# Binder mutations at the surface of a putative thioesterase

A methionine at the very beginning of the target chain marks one edge of the binding site, which extends across a patch of leucines to a helix. The target is a putative thioesterase domain-containing protein from Gammaproteobacteria. Nothing here comes from an assay: all structures and effects on binding are computed.

Target sequence: MPRIDRTTLNQLEQTLHHEIPLSRAMGIQVVRLDAQGLALSAPLAANINHKHTAFGGSLATLATLAGWGLLHLLLHGHPPATIVIQDSHARYRRPVTDDFTAICALPESEALTTFLQTLIRRGMARIDLTASIPVGGRPAVEFAGRFVAFDSTRAPAIGPA

Starting minibinder: SDEYLEKFFKEYGFTEEVIKKLKKKGLVVVYAMIQLIQLEVPGNEIVKAKVEVDGNTVTVTVTFKDGTTKSKSQKIEEDDN

Computed backbone of the complex, before any changes:
Amino acid sequence: MPRIDRTTLNQLEQTLHHEIPLSRAMGIQVVRLDAQGLALSAPLAANINHKHTAFGGSLATLATLAGWGLLHLLLHGHPPATIVIQDSHARYRRPVTDDFTAICALPESEALTTFLQTLIRRGMARIDLTASIPVGGRPAVEFAGRFVAFDSTRAPAIGPA
Amino acid sequence: SDEYLEKFFKEYGFTEEVIKKLKKKGLVVVYAMIQLIQLEVPGNEIVKAKVEVDGNTVTVTVTFKDGTTKSKSQKIEEDDN
């Protein structure tokens, strides 16, 4: 696999906006990828609530899409798969009053191994990912999500495709 | 399917013999470690990968285009497939 550069991240952003049109309306951008994980940003202005802070739904959505984007990158080169979130939990610790960034952490290698082995063997697998939205270097939102991938090229175990 | 794994490893210079010795489970372990190394250092191209097996522990060492290296290790569980 070649390096993951700005062109790759721009393509991820275009894919995100195309497949999930709400992400475009929210003004979501793919900011960076590094050892801390995948970072997505959104402007406050497009995501404001009645108190002029970030809408809680937008905060959870940005964290969810950071996880989705990270899995999309991890599954690059795999046969076509769909990614959905099965369960999520967000803890809102303080208001977000400016443009905001969600950072989805890289999974542990054992968790990724188990996920890929199950996906290859069974055509469906789950993985838990965590993300956060910092304000002033402290988490304002703490997010955990259970994501599911389905290999679109596999027939269902109990029925036709 | 796992066809993409075999294609991936041939790209990094793994021989058919090494790919067969790793078996399916070992290929996934090595693939997962290489993917995570690439995401940790996204701006650098991986040009070479080496696998060492010591008992149940697999160590992958990648070489980047700038000549730097990075390693990960993981234990392979007993095969149950």

Mutations are always in the binder, and each mutant is compared with the parent sequence, the best design up to that point.

## 1. Positions 12, 36 and 45

Y12→L, L36→N and E45→M give a much poorer predicted binder. Position 12 loses its hydrogen bond and packing with target M1. L36 rests against target P107, S109 and L112, whereas asparagine hydrogen-bonds to S109 and T113, and the binder shifts. The new polar bonds may be poor compensation for lost hydrophobic contact.

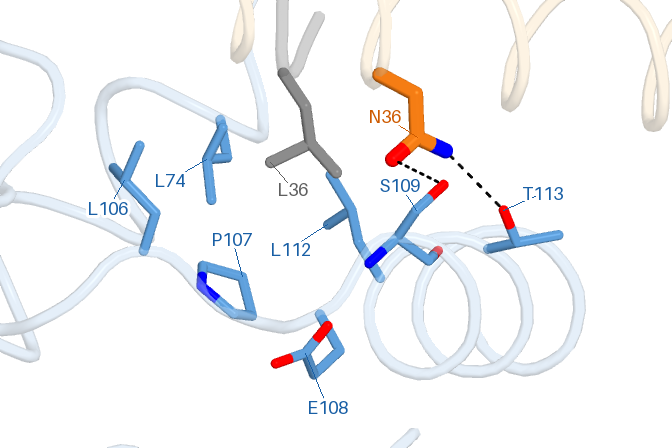
L36→N beside target P107, S109, L112 and T113, with the old side chain gray, the new one orange and target residues blue. Only one of the repeated predictions is pictured each time, with dashes for its possible hydrogen bonds; the discussion ignores those that don't recur across predictions.

## 2. Positions 29, 40 and 42

With V29→A, E40→D and P42→Y, the design is predicted to bind far more weakly. P42 sits against target I4, L33 and D34 and shares a backbone hydrogen bond with I4. The mutant docks differently, with tyrosine at target A35 and D40 at target R3 instead of L106. The loop may need the compact proline.

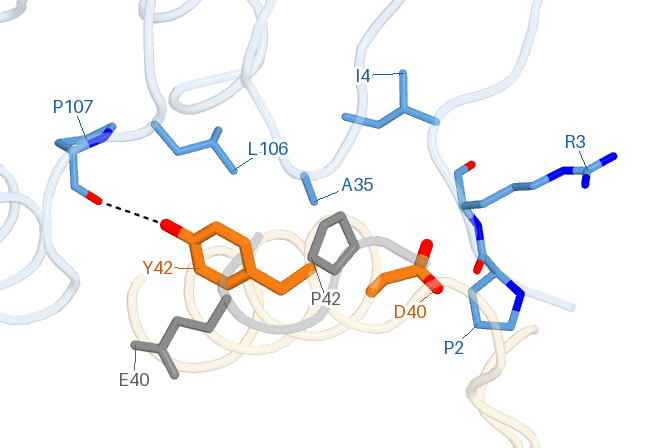
P42→Y and E40→D near target R3, I4 and A35, with the old binder superimposed on the new pose.

## 3. Positions 1, 11 and 25

The combination S1→F, E11→M and K25→Y is expected to reduce affinity sharply. No reliable complex emerges. The original residues make little or no target contact, so the interface does not explain the loss.

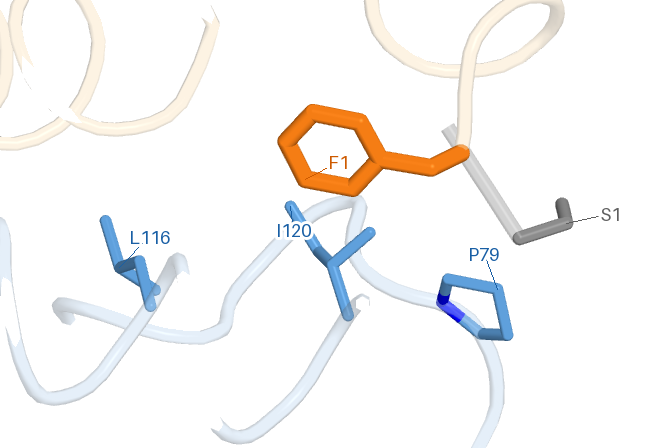
S1→F near target P79, L116 and I120, with the mutant superimposed on the parent's pose.

## 4. Positions 4, 28 and 74

A mutant carrying Y4→L, V28→A and Q74→T is predicted to bind much worse. Y4 covers target G77, H78 and P79, and V28 meets target T113, L116 and Q117; their smaller replacements only graze the surface. T74 keeps the hydrogen bond to target T113 but loses that to S109, and the binder shifts. Shorter side chains plausibly leave the interface underfilled.

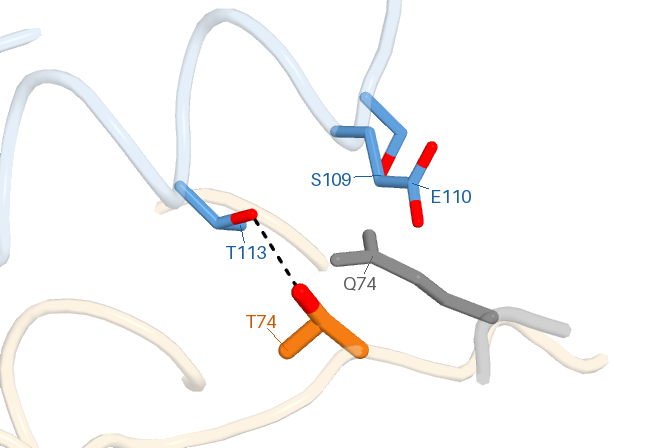
Q74→T opposite target S109, E110 and T113.

## 5. Positions 4, 28 and 29

Y4→A, V28→A and V29→E are expected to make a far weaker binder. Its placement is uncertain, but the alanines remove much of two packing side chains, and glutamate brings a charge close to the target helix.

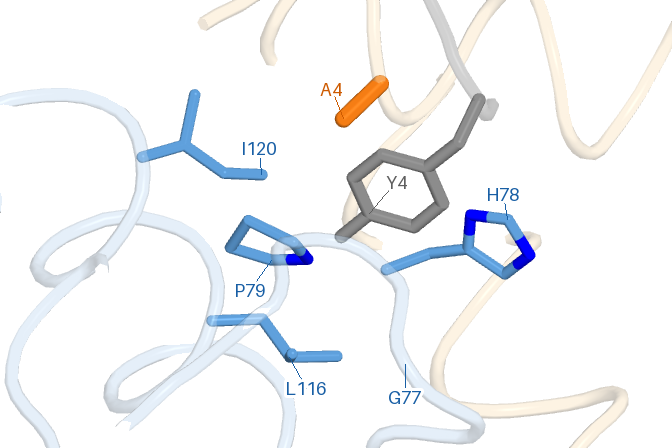
Y4→A near target G77, H78 and P79.

## 6. Positions 4, 28 and 75

Combining Y4→L, V28→A and K75→S again gives a much poorer predicted binder. No dependable binding mode is found. K75 has no persistent target contact, so suspicion falls on shrinking positions 4 and 28, whose effects remain unseparated.

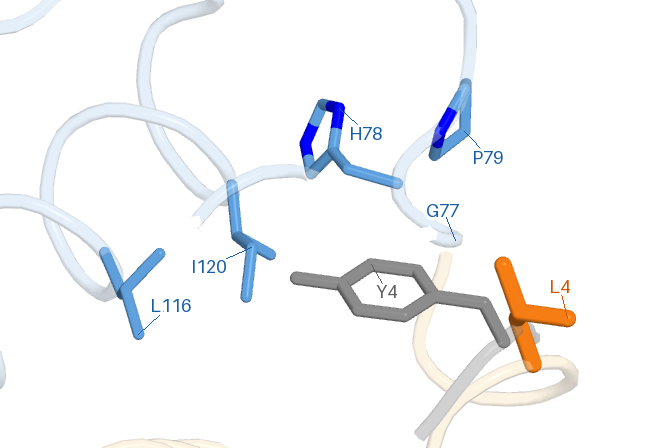
Y4→L near target G77, H78 and P79, with the mutant superimposed on the parent's pose.

## 7. Positions 4, 38 and 44

With Y4→F, Q38→K and N44→K, the design is predicted to bind more tightly. Phenylalanine keeps the ring against target H78 and P79 and reaches I120, while both lysines touch the target only lightly. Binder L39 adds contacts with target L70 and L73, and Q35 bonds to the target's H76 backbone, although Y12 loses its bond to M1. Fuller hydrophobic packing may account for the gain. This mutant becomes the parent sequence.

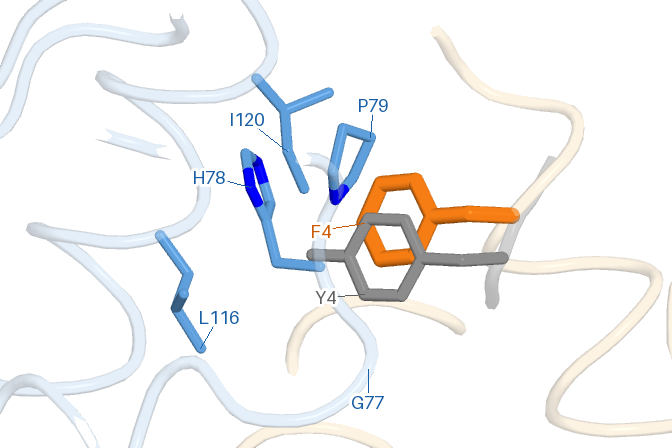
Y4→F beside target H78, P79 and I120.

## 8. Positions 36, 74 and 79

L36→M, Q74→E and D79→E yield a weaker predicted binder. Methionine keeps target L112 but exchanges P107 and S109 for L106. E74 loses the bond to target S109, and its charge may be unwelcome near target E110. Position 79 stays clear of the interface.

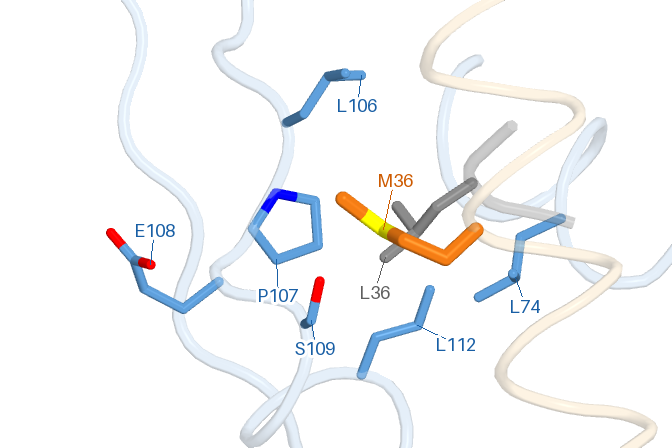
L36→M among target L106, P107, S109 and L112.

## 9. Positions 24, 45 and 47

The mutations K24→E, E45→D and V47→A are expected to reduce affinity greatly. Position 45 loses its contact with target R3, and the binder adopts another orientation. V47 has no lasting target contact and K24 only brushes target I120, leaving the size of the loss unexplained.

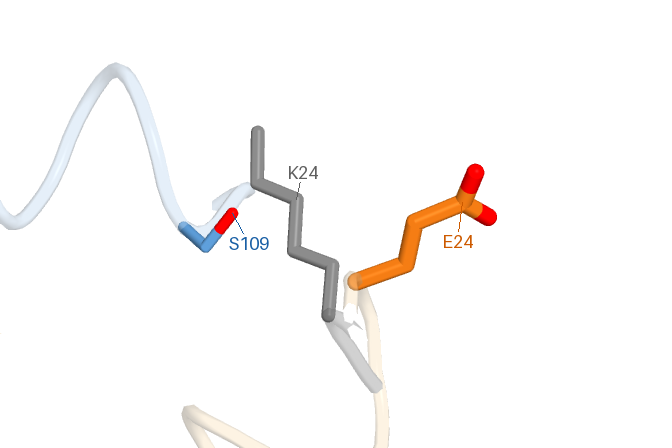
K24→E near target S109, with the old binder superimposed on the new pose.

## 10. Positions 12, 28 and 43

Together, Y12→V, V28→I and G43→D are expected to enhance affinity. V12 lies against target M1, which the parent's tyrosine only skims. I28 meets target L116, Q117 and I120, as valine does, perhaps filling the space better. Binder F8 gains contact with M1, and K25 with Q117, although position 43 loses its backbone bond to target I4 and F4 leaves P79 and I120. All three mutations enter the parent sequence.

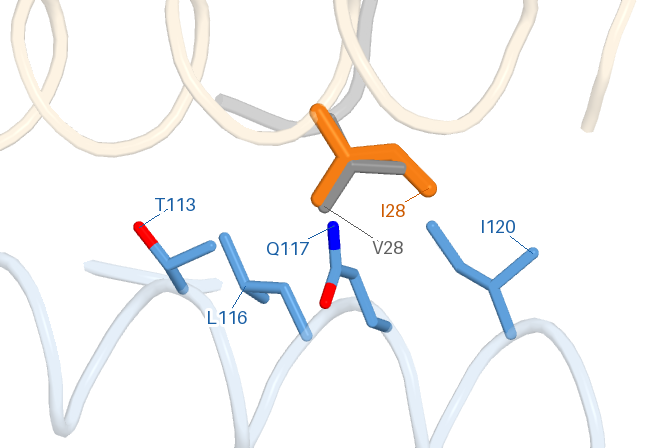
V28→I against target L116, Q117 and I120.

## 11. Positions 28, 42 and 44

I28→F, P42→T and K44→Q produce a design predicted to bind far worse. It has no trustworthy docked structure. Phenylalanine may be too bulky against the target helix, and threonine removes the proline ring that fits target I4 and L33.

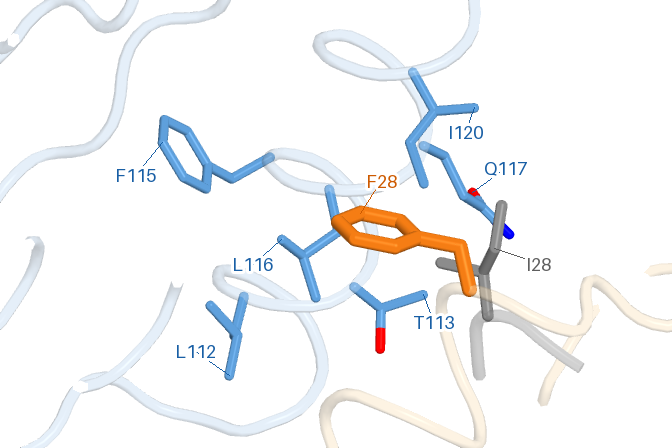
I28→F near target L116, Q117 and I120, with the mutant superimposed on the parent's pose.

## 12. Positions 29, 39 and 44

The mutant with V29→A, L39→Q and K44→R is expected to be a much weaker binder. L39 nestles among target I4, L33, L74 and L106. Glutamine occupies nearly the same pocket, probably at the cost of burying a polar amide among hydrocarbons. A29 also loosens the contact with target T113.

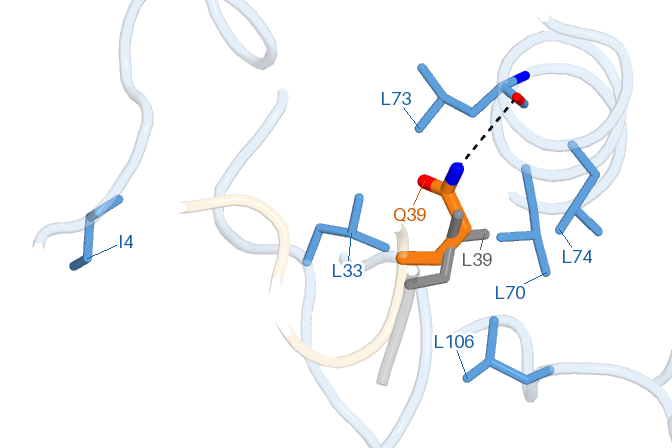
L39→Q among target I4, L33, L73, L74 and L106.

## 13. Positions 31, 43 and 44

After Y31→F, D43→I and K44→Q, the design is predicted to bind much more weakly. The complex cannot be modelled with confidence. Phenylalanine retains the ring that meets target L116, and the other two positions only skim target R3, so the contacts offer no clear cause.

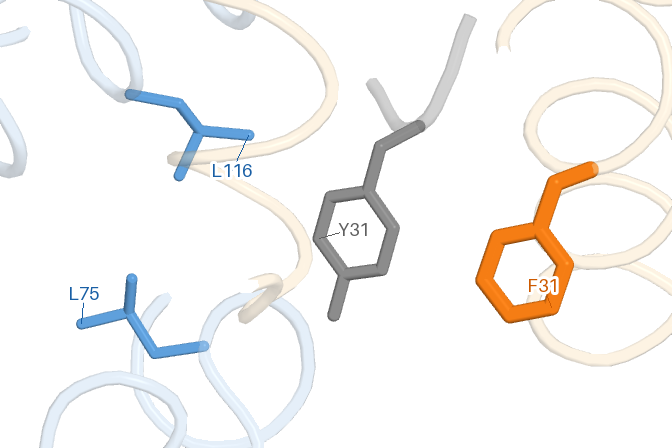
Y31→F near target L75 and L116, with the mutant superimposed on the parent's pose.

## 14. Positions 4, 31 and 43

F4→Y, Y31→P and D43→T make a far poorer predicted binder. Y4 touches target G77, H78 and I120, but P31 loses target L116, and binder K25 releases target Q117. Proline lacks a backbone NH and probably distorts the binder's main interface helix.

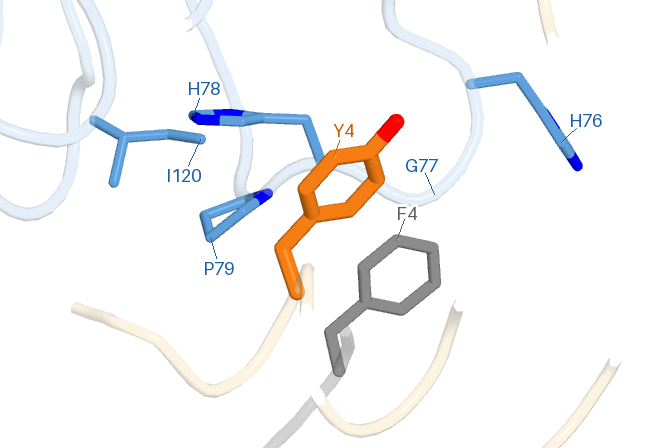
F4→Y beside target G77, H78 and I120.

## 15. Positions 4, 8 and 33

With F4→M, F8→L and M33→A, the design is predicted to bind worse. Binder M4 and L8 still meet target H78 and M1, respectively, perhaps less snugly than the rings. A33 gives up a faint contact with target S109, and binder K25 loses its bond to target Q117.

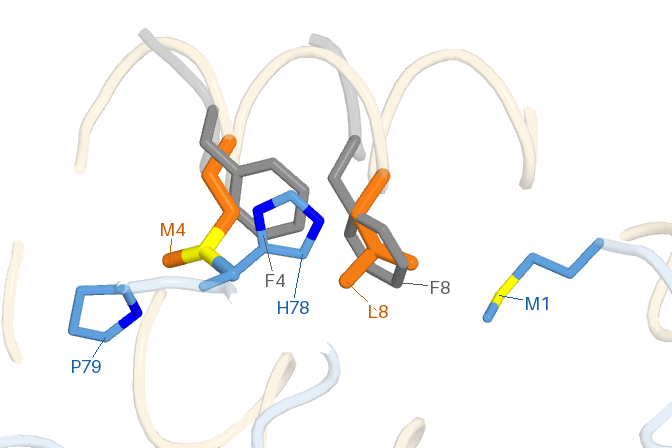
F4→M and F8→L near target M1, H78 and P79.

## 16. Positions 4, 39 and 44

F4→N, L39→F and K44→E are expected to reduce affinity substantially. The binder docks differently: N4 leaves target H78, and F39 abandons the leucine's pocket for target Q11, L12, H72, L73 and H76. The ring may be too large for the original pocket.

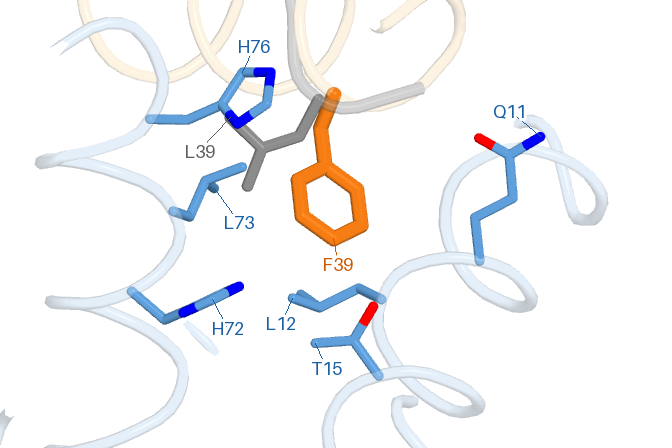
L39→F near target Q11, L12, H72, L73 and H76, with the old binder superimposed on the new pose.

## What the target asks of a binder

Mutant 10 is the best design overall, carrying Y4→F, Y12→V, V28→I, Q38→K, G43→D and N44→K. It is predicted to bind far more tightly than the starting design, with a confidently modelled interface.

Final sequence: SDEFLEKFFKEVGFTEEVIKKLKKKGLIVVYAMIQLIKLEVPDKEIVKAKVEVDGNTVTVTVTFKDGTTKSKSQKIEEDDN

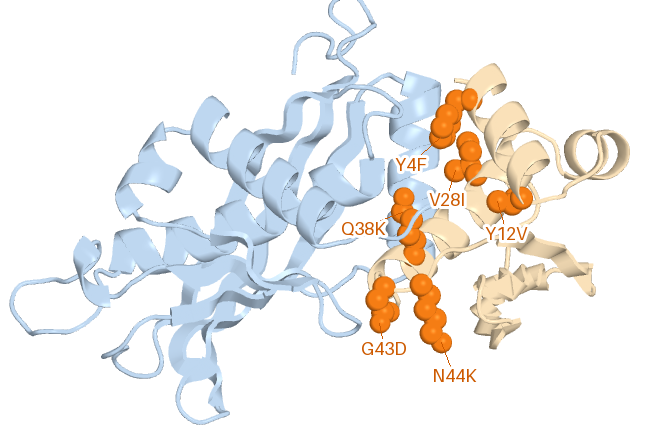
The final complex, with the target pale blue, the binder pale orange and side chains that differ from the start as orange spheres.

Because mutations come in threes, individual preferences are inferred. The predictions favor a binder helix with a largely hydrophobic face: I28 and Y31 against target L116, A32 and L36 against L112, and L39 in the pocket of I4, L33, L74 and L106. They also favor an aromatic ring at position 4 beside target H78, and nonpolar F8, V12 and I34 around target M1. Binder P42 and I46 hold the start of the target chain through backbone hydrogen bonds, while Q74 offers a long, neutral amide to target S109 and T113.

The predictions argue against shrinking positions 4 and 28 together, placing polar side chains at 36 or 39, putting phenylalanine at 28 or 39, replacing P42, or introducing proline into the interface helix.